Mutating a nanobody against a Maricaulis thioredoxin domain-containing protein

The target is a thioredoxin domain-containing protein from Maricaulis.

Target sequence: MIRGVRIAAWIAVVGLAGTIGWRYFLVDHAPPPTPLPNLEMTELAGRQAFDPAAIDGPWLLNVWGSWCAPCHAEHPVLMALRSEGIAIYGLNWRDSADDANQFLDDLGDPFHAVMQDRDNLSVIALGVVGAPETLVILDGQILARWPGPLTADALRQTIYPAIDRALRD

Starting nanobody, numbered sequentially: EVQLVESGGGVVQPGGSLRLSCAASGFTFSKYAMSWVRQAPGKGPEWVSWIFRKGALTFYADSVKGRFTISRDNSKNTLYLQMNSLRPEDTALYYCATDGESLEEVVSSSQGTLVTVSS

Folding the sequences together gives this model.
């Protein structure tokens, strides 16, 4: 009888703590912002250049390459986000200027401006290990990031909440 | 203060069409992504479709792709769902929501509009 009462109480405490932990860390709690590092980039001939420190308001950084099949697959989503008025900046990675520009000429240019990564230095500084990856940035802080192609889940769960909160503030 | 009012439900035969409307008030409608959610009798709530703030980006559940079309008119603060080729399994209460709400919050805090597909 005493053992059964203690076991039942312990199961209730663990269940409650698990529910609180799940809600606090997994469902309701966004990761804290981290500083945007200095990015070593070069201009992409034929495209508008940008300086991250000069961008006002929330913006997306999209790490991409013409060689990247998932980058092709997500491209219509980037074009639609641009049409929605979201500021998107491209970080072209491991790509020639000709191939990068051909990609944008063929699929359309969703980017407000585009720079090329210099010798992997910018992607290493960001901790990016693959293309594509999309980062939500405000005031020099990374508010959210999504490794892999933009999907409905990426937008609903991660990208849109970060953008929307930043635009309403 | 925030209000979302669904309308346009009814009884239709299989293969029929309905257009649902959602009138929004009490917030800046054009700044929010919107969803349609449905709950069939005896089932949990199911996400149906999503539309971004200007309507350029939309997504659908696999069960409704090609049959349903989400749209919005930001000048009228109204969200729409055009439902074509309706099936008996589309029978449900349909709810509109902003994307900041869980499925459970949507169905517990809204009246919805009933769609019944039966012969």
């Amino acid at each position: 009888m005493i053992r059964g009462v203690r076991i039942a109480a312990w199961i209730a405490v663990v269940g409650l703590a698990g529910t609180i932990g799940w809600r606090y860390f997994l469902v309701d709690h966004a990761p804290p912002p981290t500083p945007l590092p200095n990015l070593e980039m070069t201009e992409l001939a034929g495209r508008q250049a940008f300086d991250p420190a000069a961008i006002d308001g929330p913006w997306l950084l999209n790490v991409w390459g013409s060689w990247c099949a998932p980058c092709h697959a997500e491209h219509p989503v980037l074009m639609a986000l641009r049409s929605e008025g979201i500021a998107i900046y491209g970080l072209n990675w491991r790509d020639s200027a000709d191939d990068a520009n051909q990609f944008l000429d063929d699929l359309g240019d969703p980017f407000h401006a585009v720079m090329q990564d210099r010798d992997n230095l910018s992607v290493i500084a960001l901790g990016v290990v693959g293309a594509p990856e999309t980062l939500v940035i405000l005031d020099g802080q990374i508010l959210a990031r999504w490794p892999g192609p933009l999907t409905a889940d990426a937008l609903r769960q991660t990208i849109y909440p970060a953008i929307d909160r930043a635009l309403r503030d | 203060e925030v209000q979302l009012v669904e309308s346009g439900g009814g009884v239709v035969q299989p293969g029929g069409s309905l257009r649902l409307s959602c009138a929004a008030s009490g917030f800046t409608f054009s700044k929010y992504a919107m969803s349609w959610v449905r709950q069939a009798p005896g089932k949990g709530p199911e996400w149906v479709s999503w539309i971004f703030r200007k309507g350029a980006l939309t997504f659908y559940a696999d069960s409704v792709k090609g049959r349903f079309t989400i749209s919005r008119d930001n000048s009228k603060n109204t969200l729409y769902l055009q439902m074509n080729s309706l099936r008996p399994e589309d029978t449900a209460l349909y709810y509109c929501a902003t994307d900041g709400e869980s499925l459970e919050e949507v169905v517990s805090s809204s009246q919805g509009t009933l769609v019944t597909v039966s012969s």

Every interface here is predicted, and every change in binding is computed rather than measured.

The first candidate mutates the binder's Gly55 to Asp and is predicted to weaken binding greatly. The glycine backbone hydrogen-bonds to the target's Glu84, whereas the mutant cannot be placed reliably. Aspartate may repel that glutamate or strain a turn suited to glycine.

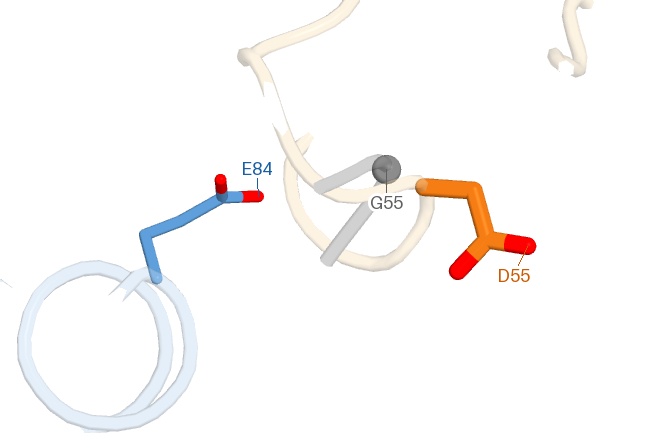
Gly55 to Asp beside target Glu84, with the old residue gray, the new one orange and the target blue. Each close-up shows one of several predicted models, with close polar atoms joined by dashes; the text follows the consensus of the predictions, so the two can differ.

With Ser102 to Asp, the binder scores about level with the incumbent, the best design so far. Serine has no steady contact, while aspartate forms a salt bridge with the target's Arg168. The pose shifts, however, and binder Trp50 loses target Leu155, possibly offsetting the gain. The starting design stays.

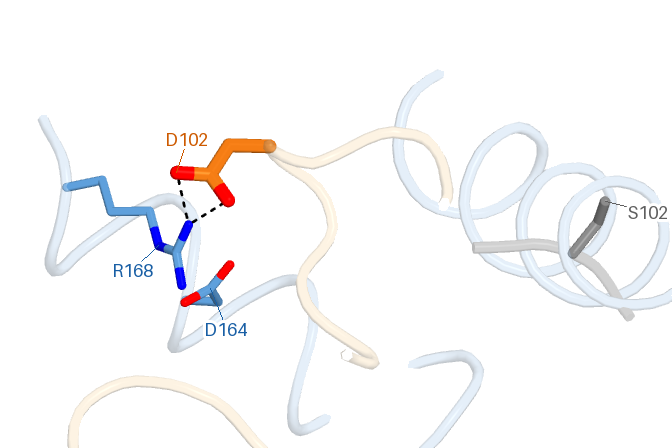
Ser102 to Asp, with target Asp164 and Arg168.

Phe59 to Tyr makes a poorer predicted binder. Phenylalanine rests against the target's Thr151, Ala152 and Leu155, and the tyrosine version has no dependable pose. Its added hydroxyl may lack room or a partner there.

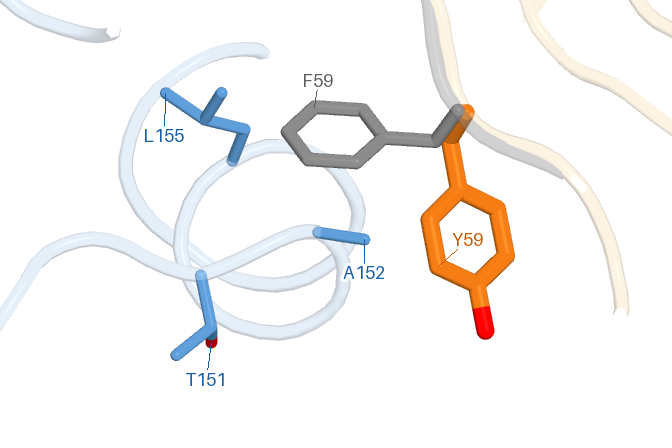
Phe59 to Tyr, with target Thr151, Ala152 and Leu155.

Together, Ala33 to Tyr and Gly55 to Ser are expected to reduce affinity sharply. The binder's Ala33 lies against target Tyr160 and hydrogen-bonds to it through the backbone, while Gly55 bonds to target Glu84. The mutant's placement is uncertain, and either larger residue could be crowding a close approach.

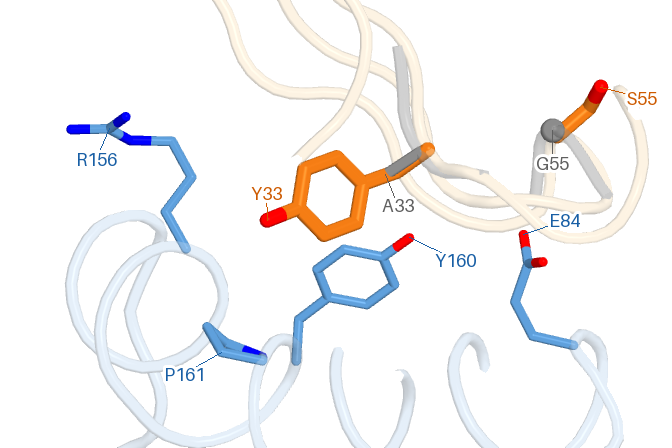
Ala33 to Tyr and Gly55 to Ser, with target Glu84, Arg156 and Tyr160.

Pairing Leu57 to Ile with Phe59 to Trp is expected to enhance affinity greatly. Isoleucine keeps the target's Ala80, Leu81 and Leu155, trades Val77 for Ala152, and loses a backbone hydrogen bond to Glu84. Tryptophan leaves phenylalanine's partners to lie against target Asp153 and Arg156, hydrogen-bonding to the aspartate as phenylalanine's ring cannot. As the pose adjusts, binder Phe52 reaches target Leu155, though binder Ala33 loses its bond to Tyr160. The broad indole and its donor plausibly contribute, but this candidate cannot separate the two mutations. Both pass into the new incumbent.

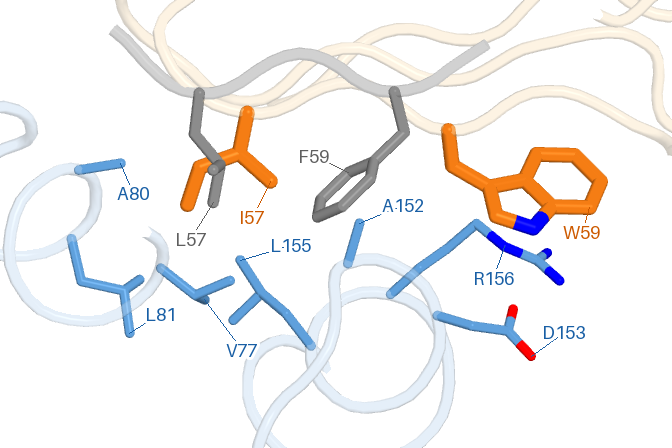
Leu57 to Ile and Phe59 to Trp, with target Ala80, Leu81, Asp153, Leu155 and Arg156.

Asp99 to Gly leaves predicted binding essentially unchanged. The binder's aspartate touches and hydrogen-bonds to target Tyr160, but also sits near the negative Asp164. Glycine makes no lasting contact, while binder Ala33 and Trp50 gain interactions with Tyr160. Losses and gains may cancel, and the incumbent keeps Asp99.

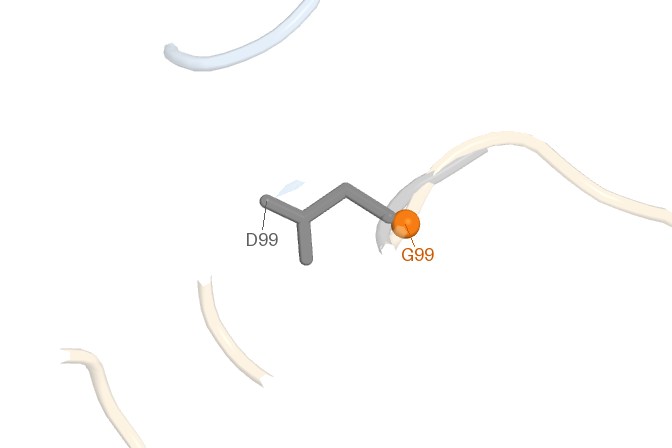
Asp99 to Gly, with no target residue near enough to draw.

A candidate carrying Gly55 to Thr and Trp59 to His scores far below the incumbent. No clear binding arrangement emerges. Branched threonine may distort the loop at target Glu84, and histidine may cover Asp153 and Arg156 less well than tryptophan, but their shares of the loss are unknown.

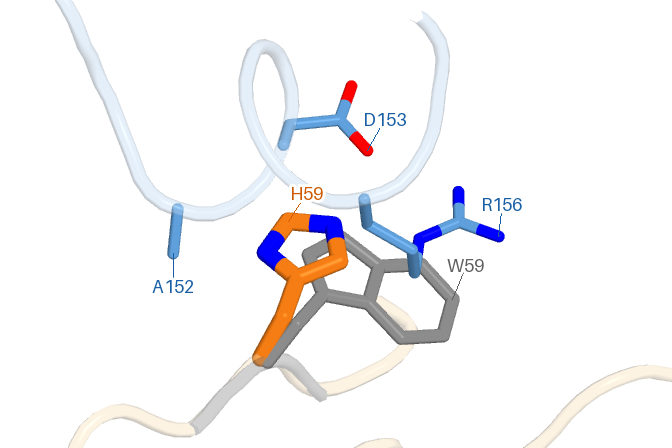
Trp59 to His, with target Ala152, Asp153 and Arg156.

Combining Ala33 to Val with Trp59 to Phe is expected to hurt badly. Valine adds bulk where alanine meets target Tyr160, and phenylalanine removes the donor to target Asp153. Either could matter, though the predicted complex is too uncertain to show how.

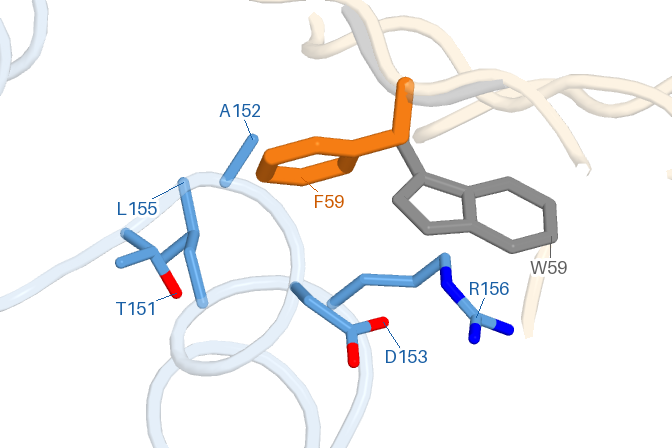
Trp59 to Phe, with target Ala152, Asp153, Leu155 and Arg156.

Arg53 to Tyr is predicted to strengthen binding. Tyrosine preserves the position's backbone hydrogen bond to target Glu84 and its contact with Tyr160. It gives up arginine's bond to the Glu84 backbone but adds contact with Ile86, suggesting that an aromatic ring suits this largely nonpolar patch. In the shifted pose, the binder's Lys31 backbone and Tyr32 hydrogen-bond to target Arg168, and binder Ala33 recovers its bond to Tyr160. This candidate becomes the incumbent.

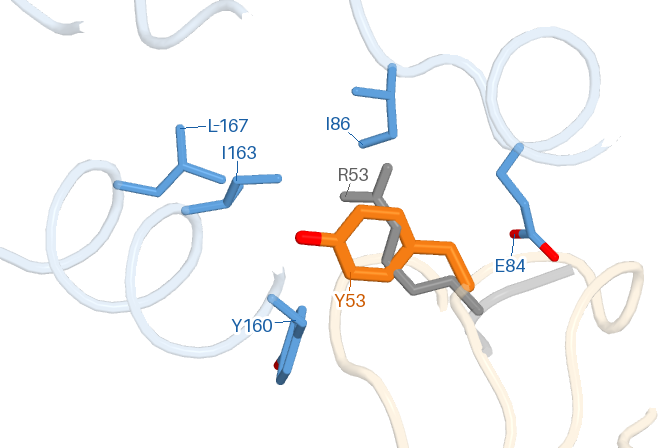
Arg53 to Tyr, with target Glu84, Ile86, Tyr160, Ile163 and Leu167.

Tyr53 to Arg alongside Lys54 to Gly yields a much poorer predicted binder. The reversion removes the ring from target Ile86, glycine removes a side chain at Glu84, and no trustworthy pose remains. Since earlier incumbents tolerate Arg53, a loop loosened by glycine may account for part of the loss.

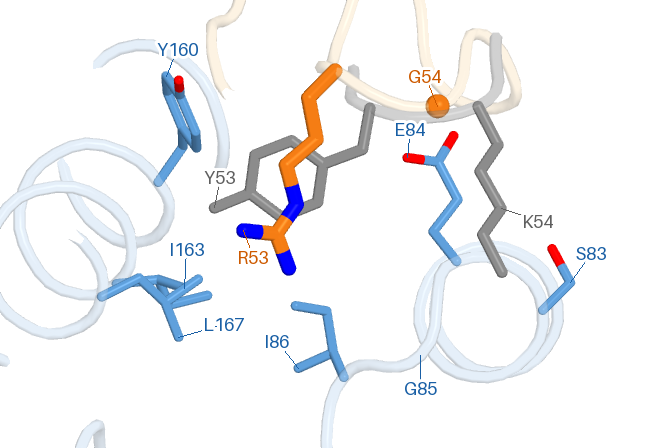
Tyr53 to Arg and Lys54 to Gly, with target Glu84, Ile86 and Tyr160.

On its own, Ala33 to Met is expected to reduce affinity substantially. Alanine fits closely against target Tyr160, whereas the methionine version finds no convincing fit. Limited room is the likely reason, consistent with the paired candidates that put tyrosine or valine here.

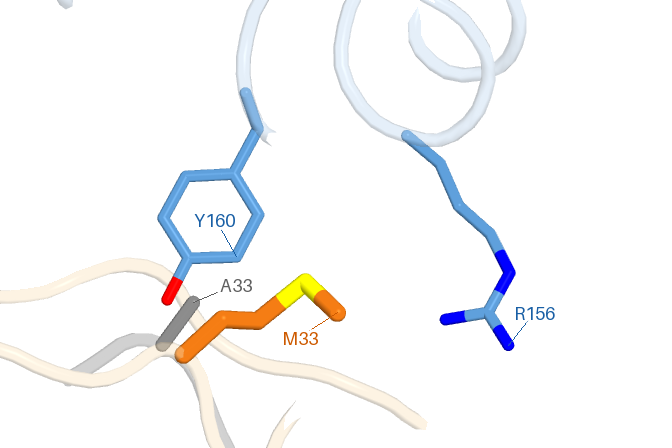
Ala33 to Met, with target Arg156 and Tyr160.

Trp59 to Phe, now as a single mutation, scores far below the incumbent. Tryptophan covers the target's Ala152, Asp153 and Arg156 and bonds to Asp153; with phenylalanine, the binder's position is unresolved. Although the starting design accommodates Phe59, this one appears to depend on the larger ring, its hydrogen bond, or both.

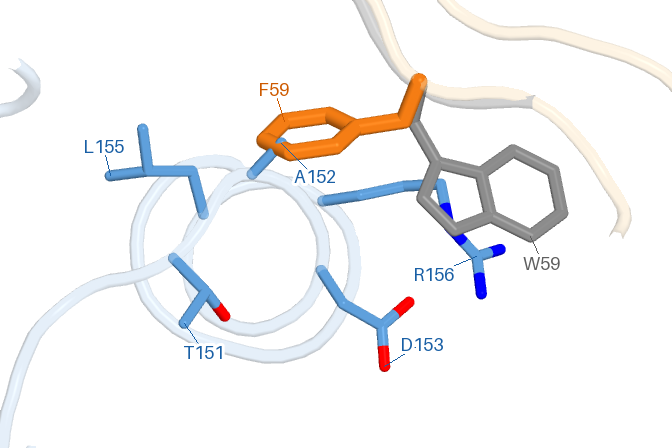
Trp59 to Phe, with target Thr151, Ala152, Asp153 and Arg156.

Mutating Ile57 to Met is predicted to weaken binding severely. In the incumbent, isoleucine nestles among the target's Ala80, Leu81, Glu84, Ala152 and Leu155, with its backbone bonded to Glu84. Methionine is also hydrophobic, yet gives no reliable pose, so its longer, more flexible shape may be the problem.

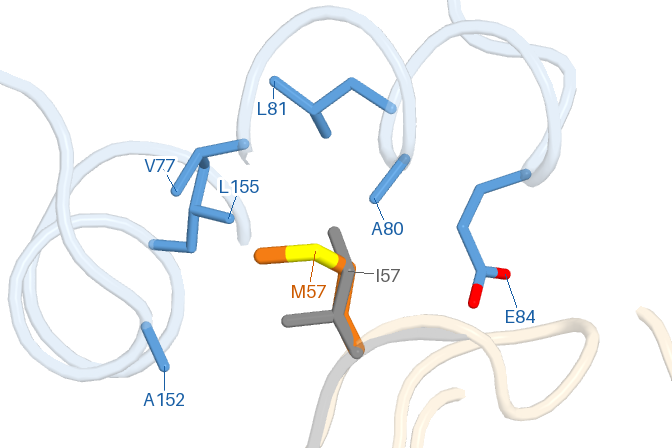
Ile57 to Met, with target Ala80, Leu81, Ala152 and Leu155.

Trp59 to Arg is expected to hurt considerably. Arginine still touches target Ala152 and Asp153 and forms a salt bridge with the latter, but loses Arg156. The binder shifts, and its Lys31 and Tyr32 let go of target Arg168, which pairs with binder Glu101 instead. The new salt bridges apparently cannot replace the lost packing and hydrogen bonds.

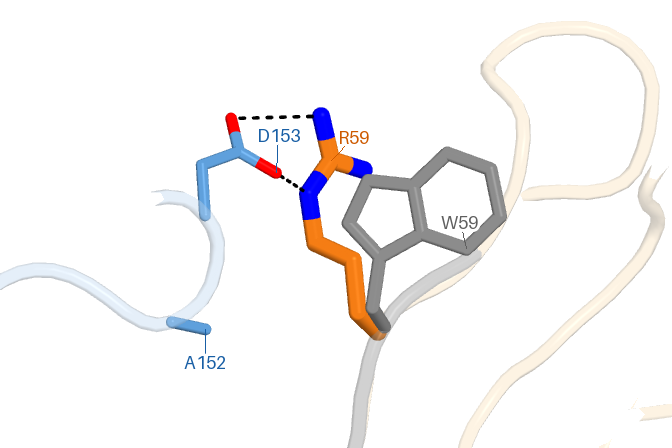
Trp59 to Arg, with target Ala152 and Asp153.

With Ile57 to Val and Trp59 to Lys, the candidate scores far below the incumbent. The shorter valine no longer reaches target Leu81 or Ala152. Lysine, like arginine, forms a salt bridge with target Asp153 but loses Arg156, and binder Lys31 and Tyr32 again release Arg168. The resemblance suggests lysine contributes, though valine's thinner packing may too.

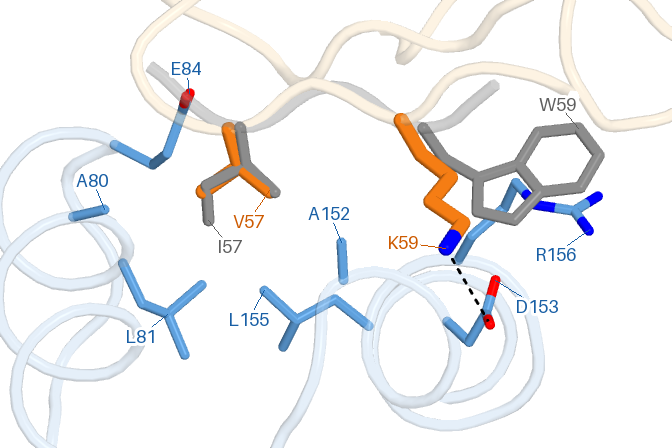
Ile57 to Val and Trp59 to Lys, with target Leu81, Ala152, Asp153 and Arg156.

The best design overall carries Arg53 to Tyr, Leu57 to Ile and Phe59 to Trp. It is a far better predicted binder than the start, and its interface is modelled with confidence.

Final sequence: EVQLVESGGGVVQPGGSLRLSCAASGFTFSKYAMSWVRQAPGKGPEWVSWIFYKGAITWYADSVKGRFTISRDNSKNTLYLQMNSLRPEDTALYYCATDGESLEEVVSSSQGTLVTVSS

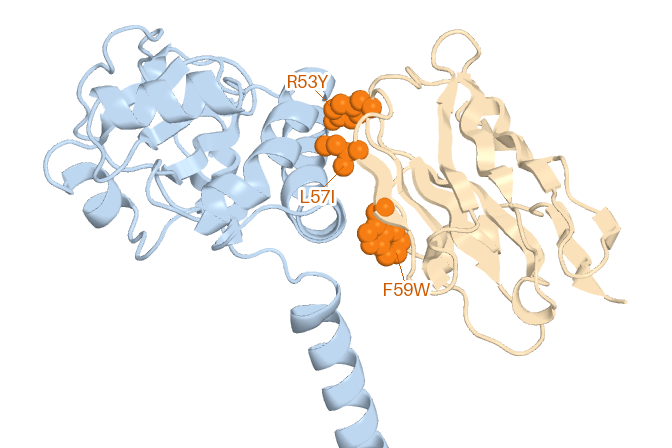
The final complex, with the target pale blue, the binder pale orange and its mutated Tyr53, Ile57 and Trp59 as orange spheres.

Against this target, the predictions favor well-fitted aromatic and aliphatic side chains. On the binder, that means tryptophan at 59 to cover target Asp153 and Arg156 and donate a hydrogen bond, accompanied by isoleucine at 57 between the helices bearing Leu81 and Leu155. It also means tyrosine at 53 against target Ile86 and Tyr160. The binder's Trp50 and Phe52, never varied, extend that packing, while its Lys31 and Tyr32 hold target Arg168.

The predictions also favor preserving the binder backbone from 53 to 57, which hydrogen-bonds to target Glu84, and keeping Gly55 and Ala33 small. They argue against bulk at those two positions, methionine at 57, and smaller rings or positive charges at 59. Glycine at 54 and valine at 57 are suspect, though tried only in pairs. A new salt bridge is no guarantee either, since no candidate that adds one improves predicted binding.